# Designing a minibinder against a bacterial thioredoxin family protein

The binder covers a surface made mostly of loops on a bacterial thioredoxin family protein, with greasy side chains lying beside acidic ones and exposed backbone.

Target sequence: MKVTIQYFEGCPHWRIADARLRSVLRDLSRNDVHVSLELIESPDHAARVGFHGSPTVLVDGRDPFATGAEPGGMTCRVYATEEGRQGAPTEAQLRTLFTDDKVRNPPN

Starting binder, 66 residues: SIPLTRMRIFKLSEDEFFGIDKKGNRYHIYRSRLDPRYLVLALLDKNGEPDMAMLITRKQFERLKQ

Folding the sequences together gives this model.
């Protein structure tokens, strides 16, 4: 399993996402998960990778928090969370990504 | 996202600026190192740290000036 945090230089919330993700993986003893950072450098780069705004969390190349309505591009992303709007997913939201395989392919 | 609203611009250096809009929101504006065609527009929190940001063109920057 590979997790990538994509970010844009001006948006600081990737640091919060990275810290939360590492805390969740530690709590779940998921040493098998490889975490990497991808700096999105330009609008052309953002377009090539379909960047949904900073930060974006990809799990095996897919965005689990995508709603289909992301404006995308070189800008900060806003997450709807149980604690209100934030610049990064909560630990609770990130935890859901590391359940067994049935979560990745839910019935219906 | 950051609303592109008119603001008072103060030049800090060649490619670095500070902005204040009519609501008192404070902005740091600087040339993107990774793509120098663009400026970074960063909205600052109450501690003066970046909270949100986006890339803007120089044309968009000129439209921000009061």
């Amino acid at each position: 399993m590979k997790v990538t945090i994509q970010y844009f230089e001006g948006c600081p919330h990737w640091r919060i996402a990275d810290a939360r993700l590492r805390s969740v993986l530690r709590d779940l003893s998921r040493n098998d998960v490889h975490v990497s950072l991808e700096l999105i450098e330009s609008p052309d780069h953002a377009a090539r990778v379909g960047f949904h705004g900073s930060p974006t969390v990809l799990v095996d190349g897919r965005d689990p928090f995508a709603t289909g309505a992301e404006p995308g591009g070189m800008t900060c992303r806003v997450y709807a969370t149980e604690e209100g709007r934030q610049g990064a997913p909560t630990e609770a939201q990130l935890r859901t990504l590391f359940t067994d395989d049935k979560v990745r392919n839910p019935p219906n | 996202s950051i609303p592109l609203t008119r603001m008072r611009i103060f030049k800090l250096s060649e490619d670095e600026f500070f902005g204040i809009d009519k609501k008192g929101n404070r902005y740091h504006i600087y040339r993107s190192r990774l793509d120098p065609r663009y400026l970074v527009l960063a909205l600052l929190d109450k501690n003066g740290e970046p909270d949100m940001a986006m890339l803007i063109t120089r044309k968009q920057f000129e439209r921000l000036k009061q």

The binder's fifth strand, residues 51 to 55, hydrogen-bonds to the backbone of target Met74 and Cys76. A binder loop around position 34 covers target Glu9, Leu39 and Glu41. All structures and outcomes here are computational estimates, and none has been measured. Each trial mutates the parent, the best binder so far.

## The fifth strand and its neighbors

Trial 1 is Y30N + D35K + L55A. Binder Tyr30 grazes target Glu9 and Gly10, Asp35 rests on target Ser42, and Leu55 sits against target Phe8, Pro43 and Met74. The variant is predicted to be a far weaker hit than the parent. No reliable pose emerges. Alanine may leave that hydrophobic patch unfilled, though any of the mutations could contribute.

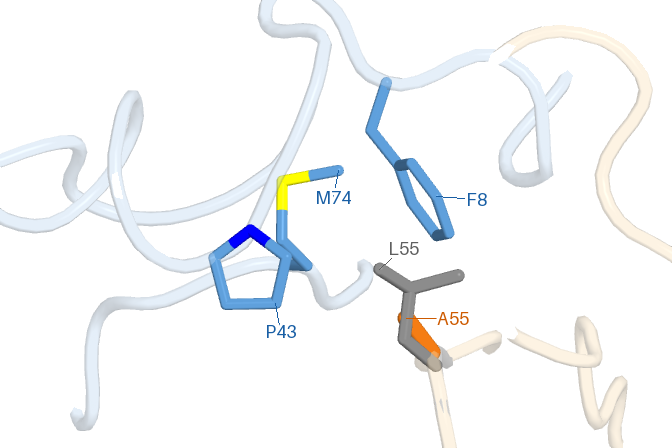
L55A beside target Phe8, Pro43 and Met74, with the old side chain gray, the new one orange and target residues blue. Only one of the repeated predictions is pictured each time, with dashes for its possible hydrogen bonds; only those that persist from model to model count as bonds in the text.

Trial 2, Y30L + R37L, replaces binder Tyr30 again, along with Arg37, which forms a salt bridge with target Asp44. The predicted outcome is a large loss of binding. Leucine cannot pair with a charge, but without a credible pose the cause stays open.

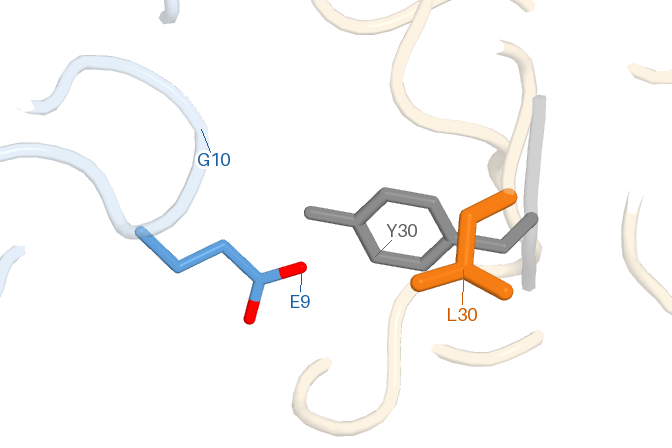
Y30L near target Glu9 and Gly10.

Trial 3 evaluates A53R + L55Y. Besides changing Leu55, it replaces binder Ala53, which lies against target Gly10 and shares backbone hydrogen bonding with Cys76. This binder is expected to bind far more weakly. It finds no convincing pose, perhaps because bulkier side chains hold the paired backbones apart.

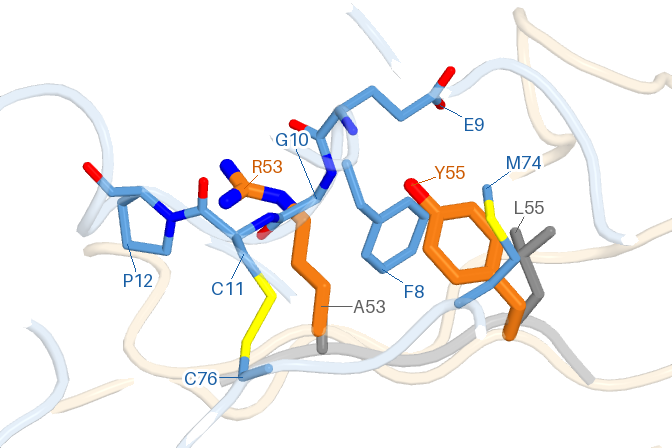
L55Y and A53R laid onto the parent's pose, near target Phe8, Gly10, Met74 and Cys76.

## The loop over target Glu9 and the strand beside it

Trial 4 is L34H alone, where binder Leu34 contacts target Glu9, Leu39 and Glu41. The variant is a stronger predicted hit and becomes the parent. His34 keeps those partners, and binder Arg33 gains a backbone hydrogen bond to Glu9. A subtle shift of the loop may explain the gain.

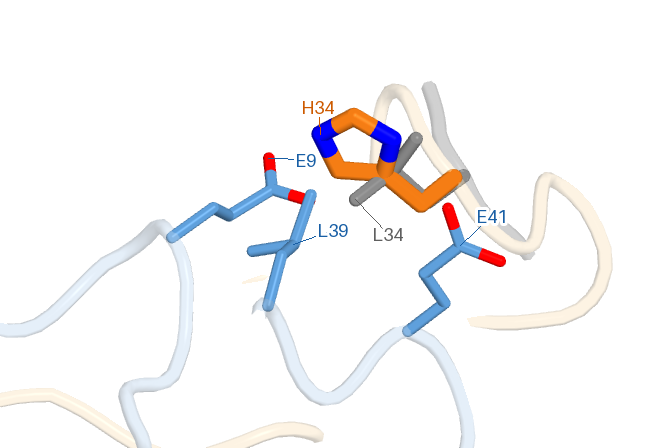
L34H among target Glu9, Leu39 and Glu41.

Trial 5, D35R + Y38M + L55V, alters the binder residues resting on target Ser42, on Pro43 and on the Phe8 patch, respectively. The computed outcome is a large loss of binding. No dependable pose remains, possibly because Tyr38 and Leu55, which both cover Pro43, shrink together.

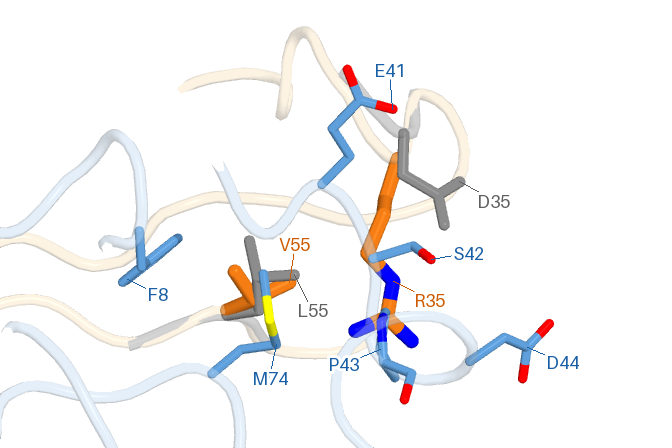
L55V and D35R laid onto the parent's pose, near target Phe8, Ser42, Pro43 and Met74.

Trial 6 evaluates H34L + M54Q + R58E. Binder His34 lies over target Glu9, Met54 touches target Thr75, and Arg58 has no lasting partner. Predicted binding is weaker than the parent's. Leu34 and Gln54 keep the same neighbors, but Arg33 loses its bond to Glu9, consistent with undoing trial 4.

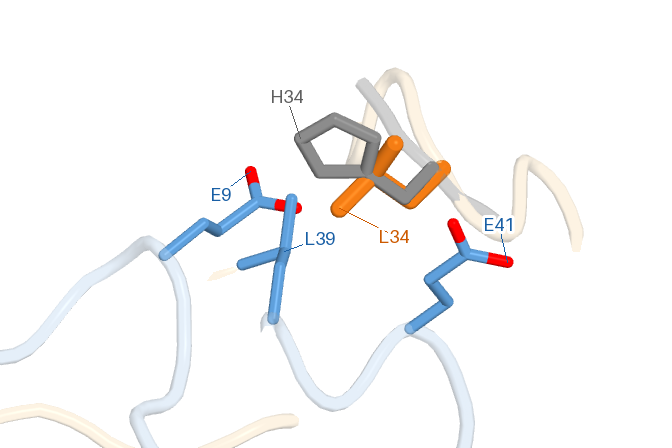
H34L among target Glu9, Leu39 and Glu41.

Trial 7 is M52I + L55F, at the binder's contacts with target Cys76 and the Phe8 patch. The variant is modelled as a weaker hit. Both new residues keep their partners, so the contacts do not explain the drop.

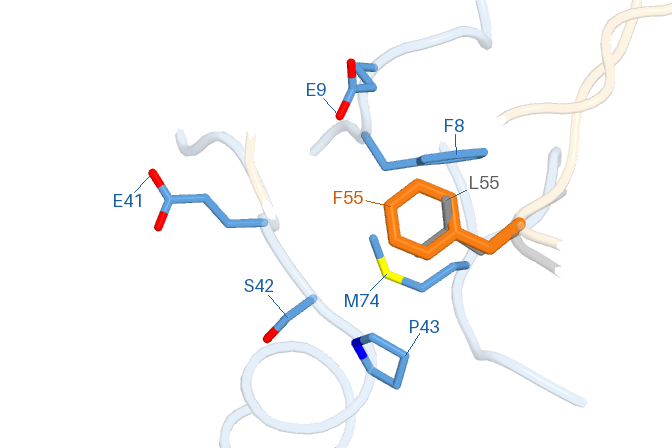
L55F near target Phe8, Pro43 and Met74.

Trial 8 is P3K + T5V + H34V. Binder Pro3 and Thr5 have no regular target contact, while His34 touches target Glu9, Leu39 and Glu41. The predicted outcome is a gain in binding, and all three mutations carry forward. Val34 keeps the same neighbors, while binder Val40 loosens from Glu9 and the Arg37 salt bridge disappears. That bridge therefore seems dispensable, but the contacts leave the gain unexplained.

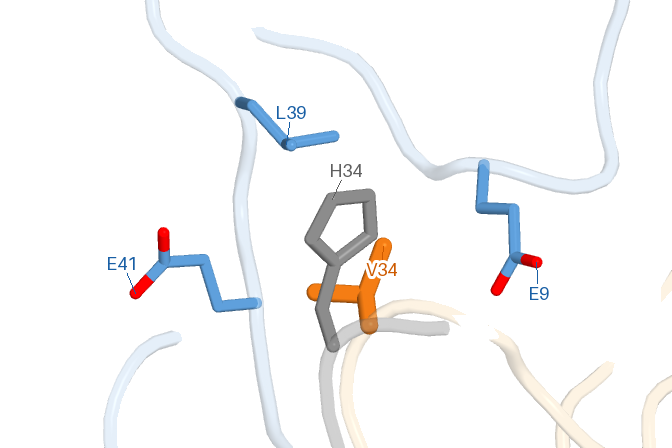
H34V among target Glu9, Leu39 and Glu41.

## Around target Glu9 and Gly10

Trial 9 evaluates Y30R + V40I. Binder Tyr30 and Val40 only brush target Glu9 and Gly10, with Val40 also skimming Phe8. This binder is predicted to bind more strongly and becomes the parent. Arg30 forms a salt bridge with Glu9, and Ile40 settles against Glu9 and Gly10. Binder Val34 gains a backbone hydrogen bond to Glu9, while Asp51 loses one to target His13. Charge pairing and closer packing may both help.

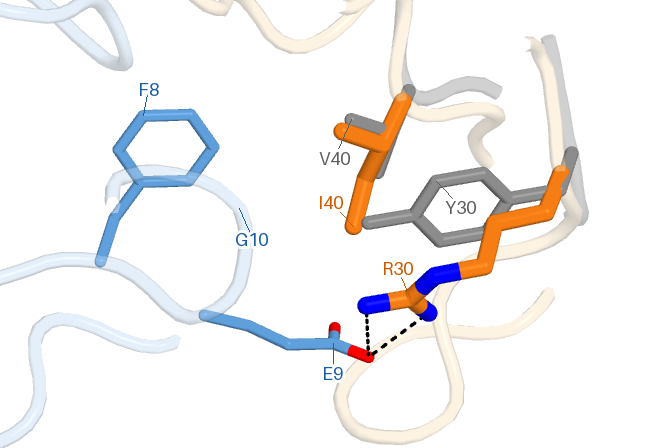
V40I and Y30R near target Phe8, Glu9 and Gly10.

Trial 10 is S32T alone, where binder Ser32 hydrogen-bonds to target Glu9. The variant is a weaker predicted hit. Thr32 hardly reaches Glu9, and binder Val34 no longer packs against Glu9 or Leu39, although Arg33 gains a salt bridge to Glu9. Threonine retains a hydroxyl, so its extra methyl probably disturbs the loop's fit.

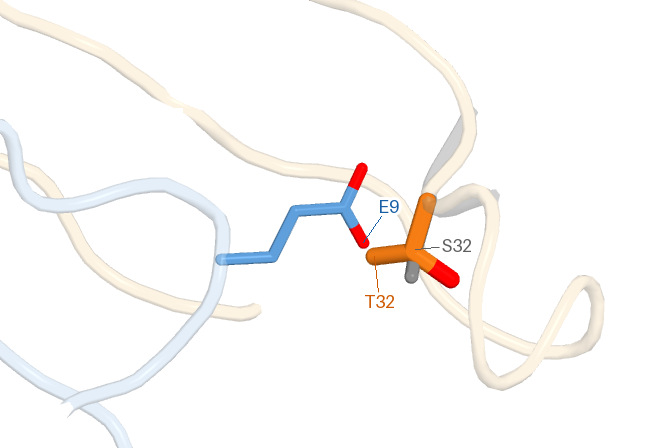
S32T beside target Glu9.

## Target Thr75 and the surrounding interface

Trial 11, R30Y + M54S, changes the binder's salt bridge partner for target Glu9 and its methionine on Thr75. The computed outcome is a loss of binding. Ser54 hydrogen-bonds to Thr75, but Tyr30 only grazes Glu9. The missing charge pair is a plausible cause, though reduced packing at 54 may also matter.

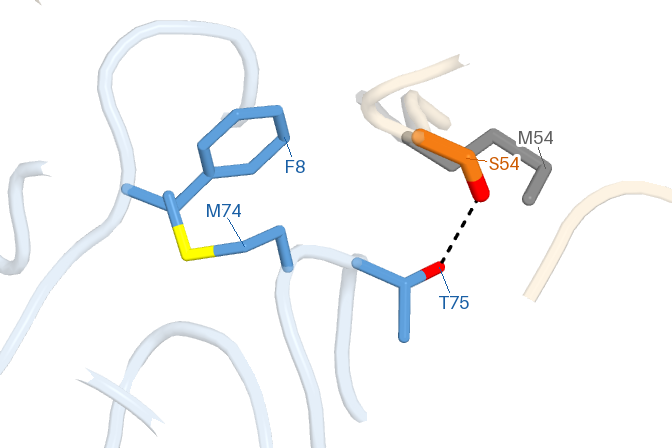
M54S near target Phe8, Met74 and Thr75.

Trial 12 evaluates M54Q + L55V, at the binder's contacts with target Thr75 and the Phe8 patch. This binder is expected to bind more weakly. Gln54 still touches Thr75, while Val55 keeps Phe8 and Met74 but loses Pro43. Valine may be too short to span the patch.

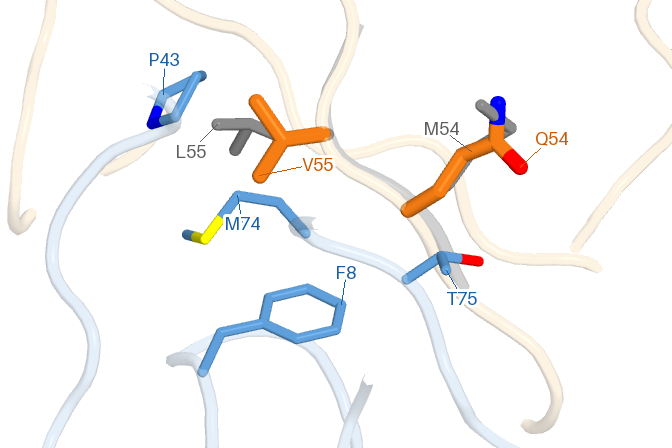
L55V and M54Q near target Phe8, Pro43, Met74 and Thr75.

Trial 13 is R33K + M54I. Binder Arg33 bonds to target Glu9 through its backbone, and Met54 rests on Thr75. The variant is predicted to be a comparable hit, and the parent stays. Both contacts persist, as seems reasonable: lysine offers the same backbone, and isoleucine is still hydrophobic.

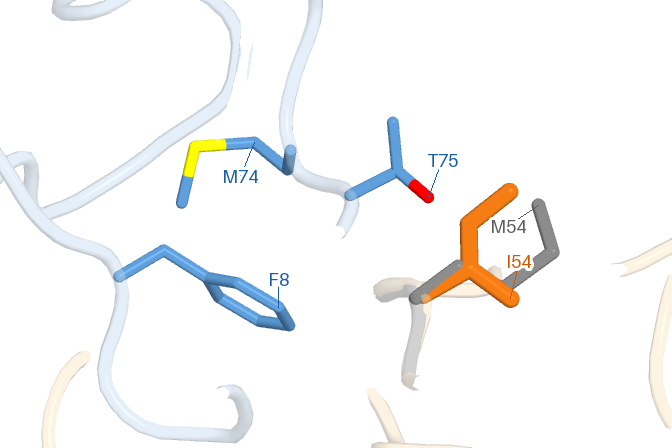
M54I near target Phe8, Met74 and Thr75.

Trial 14, R30E + L55F, reverses the binder charge facing target Glu9 and enlarges the residue on the Phe8 patch. The predicted outcome is a loss of binding. Phe55 keeps leucine's partners, but Glu30 has none, and binder Ala53 loses a backbone hydrogen bond to Thr75. Repulsion from Glu9 probably contributes.

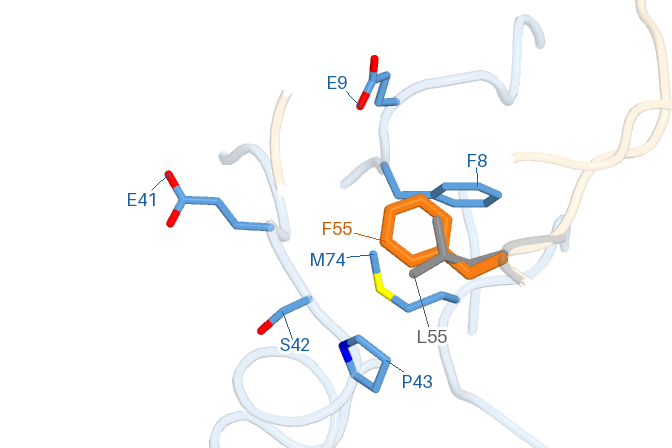
L55F near target Phe8, Pro43 and Met74.

## Across the loop and the strand

Trial 15 evaluates V34S + Y38L + A53H. Binder Val34 covers target Glu9, Leu39 and Glu41, Tyr38 covers Pro43, and Ala53 lies against Gly10. Modelled binding is far weaker, with no trustworthy pose. As in trial 3, a large residue at 53 may crowd the interface, though neither trial isolates it.

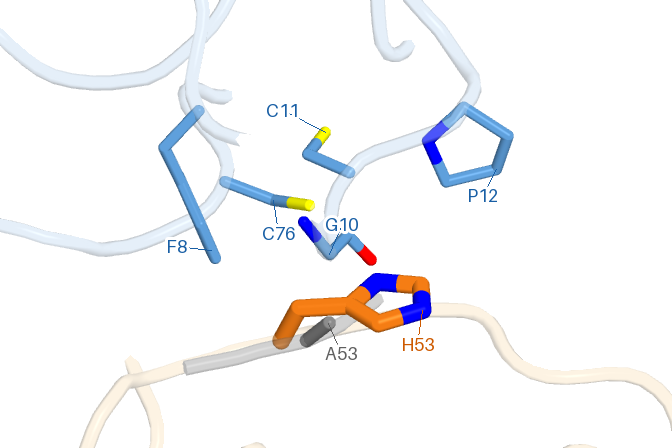
A53H near target Phe8, Gly10 and Cys76.

Trial 16 is V34H + M54L + L55Y, at the binder's contacts with target Glu9, Thr75 and the Phe8 patch. The variant is a far weaker predicted hit. Packing partners persist, and Tyr55 even hydrogen-bonds to the backbone of target Glu41, but position 34 loses its backbone bond to Glu9. Tyrosine may fit poorly, although the contacts hardly account for so large a drop.

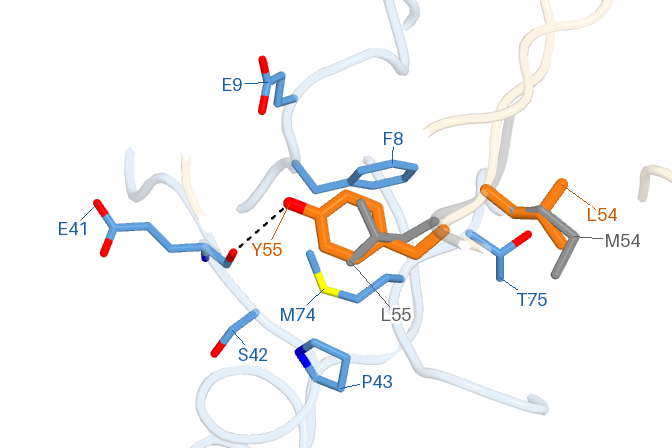
L55Y and M54L near target Phe8, Glu41, Pro43, Met74 and Thr75.

Trial 17 is I2V + V34I + D51A. Binder Ile2 skims target Thr75, Val34 bonds to Glu9, and Asp51 hydrogen-bonds to His13. The computed outcome is a loss of binding. Val2 has no stable contact, Ile34 keeps its packing but loses the backbone bond, and Ala51 bonds to His13 only through its backbone. Either polar change could matter.

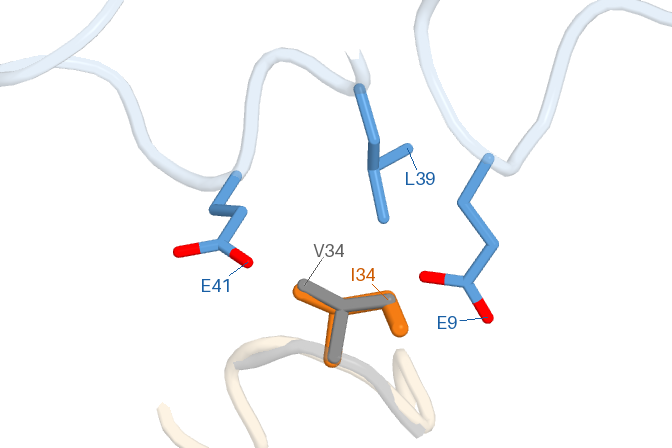
V34I among target Glu9, Leu39 and Glu41.

Trial 18 evaluates K3N + S32Y + R33K. Binder Lys3 has no steady partner, while Ser32 and Arg33 both hydrogen-bond to target Glu9. This binder is predicted to bind far more weakly. Tyr32 lies against Glu9 and Glu41 and bonds to the Glu41 backbone, but Lys33 loses contact and binder Val34 lets go of Glu9 and Leu39. Since R33K is tolerated in trial 13, the bulky tyrosine is the likelier cause.

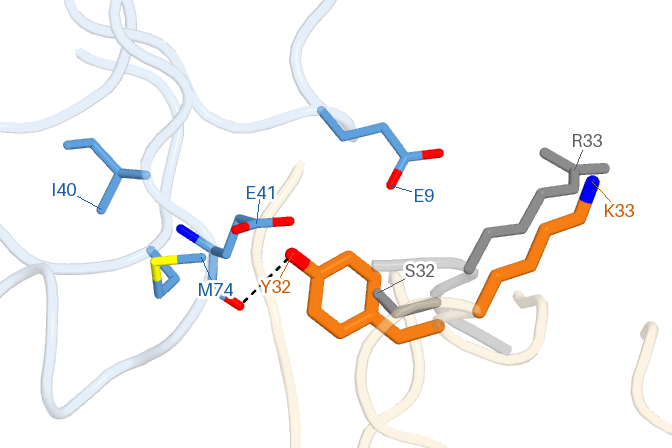
S32Y and R33K near target Glu9, Ile40, Glu41 and Met74.

## What the target wants

The best design comes from trial 9. It carries P3K + T5V + Y30R + L34V + V40I and is predicted to bind far better than the start, in a confidently modelled pose.

Final binder: SIKLVRMRIFKLSEDEFFGIDKKGNRYHIRRSRVDPRYLILALLDKNGEPDMAMLITRKQFERLKQ

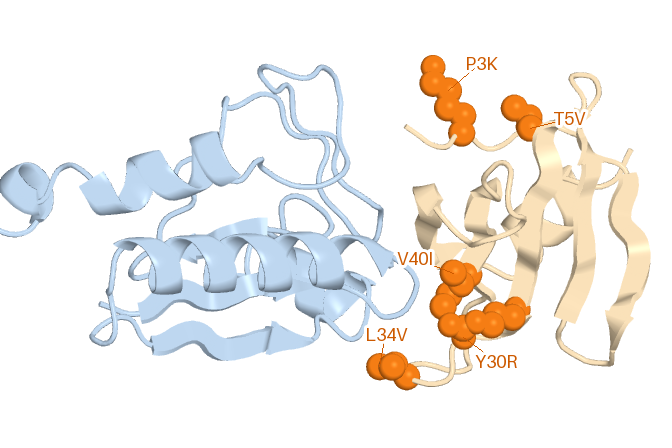
The final complex, with the target pale blue, the binder pale orange and side chains that differ from the start as orange spheres.

The predictions favor surrounding target Glu9 with a positive charge at binder position 30, a small hydrogen-bonding serine at 32, backbone bonds from 33 and 34, and compact hydrophobic packing from Val34 and Ile40.

They also favor a binder strand paired with the target backbone from Met74 to Cys76. It keeps Asp51 by target His13, Met52 on Cys76, a small Ala53 against Gly10, and methionine or isoleucine at 54 on Thr75. Binder Leu55 spans target Phe8, Pro43 and Met74, with Tyr38 also covering Pro43.

The changes to avoid, on these predictions, are extra bulk at binder positions 32 and 53, an acid at 30, and smaller or aromatic replacements for Leu55. Of these, only position 32 is tested alone, so the rest remain inferences from combined mutations.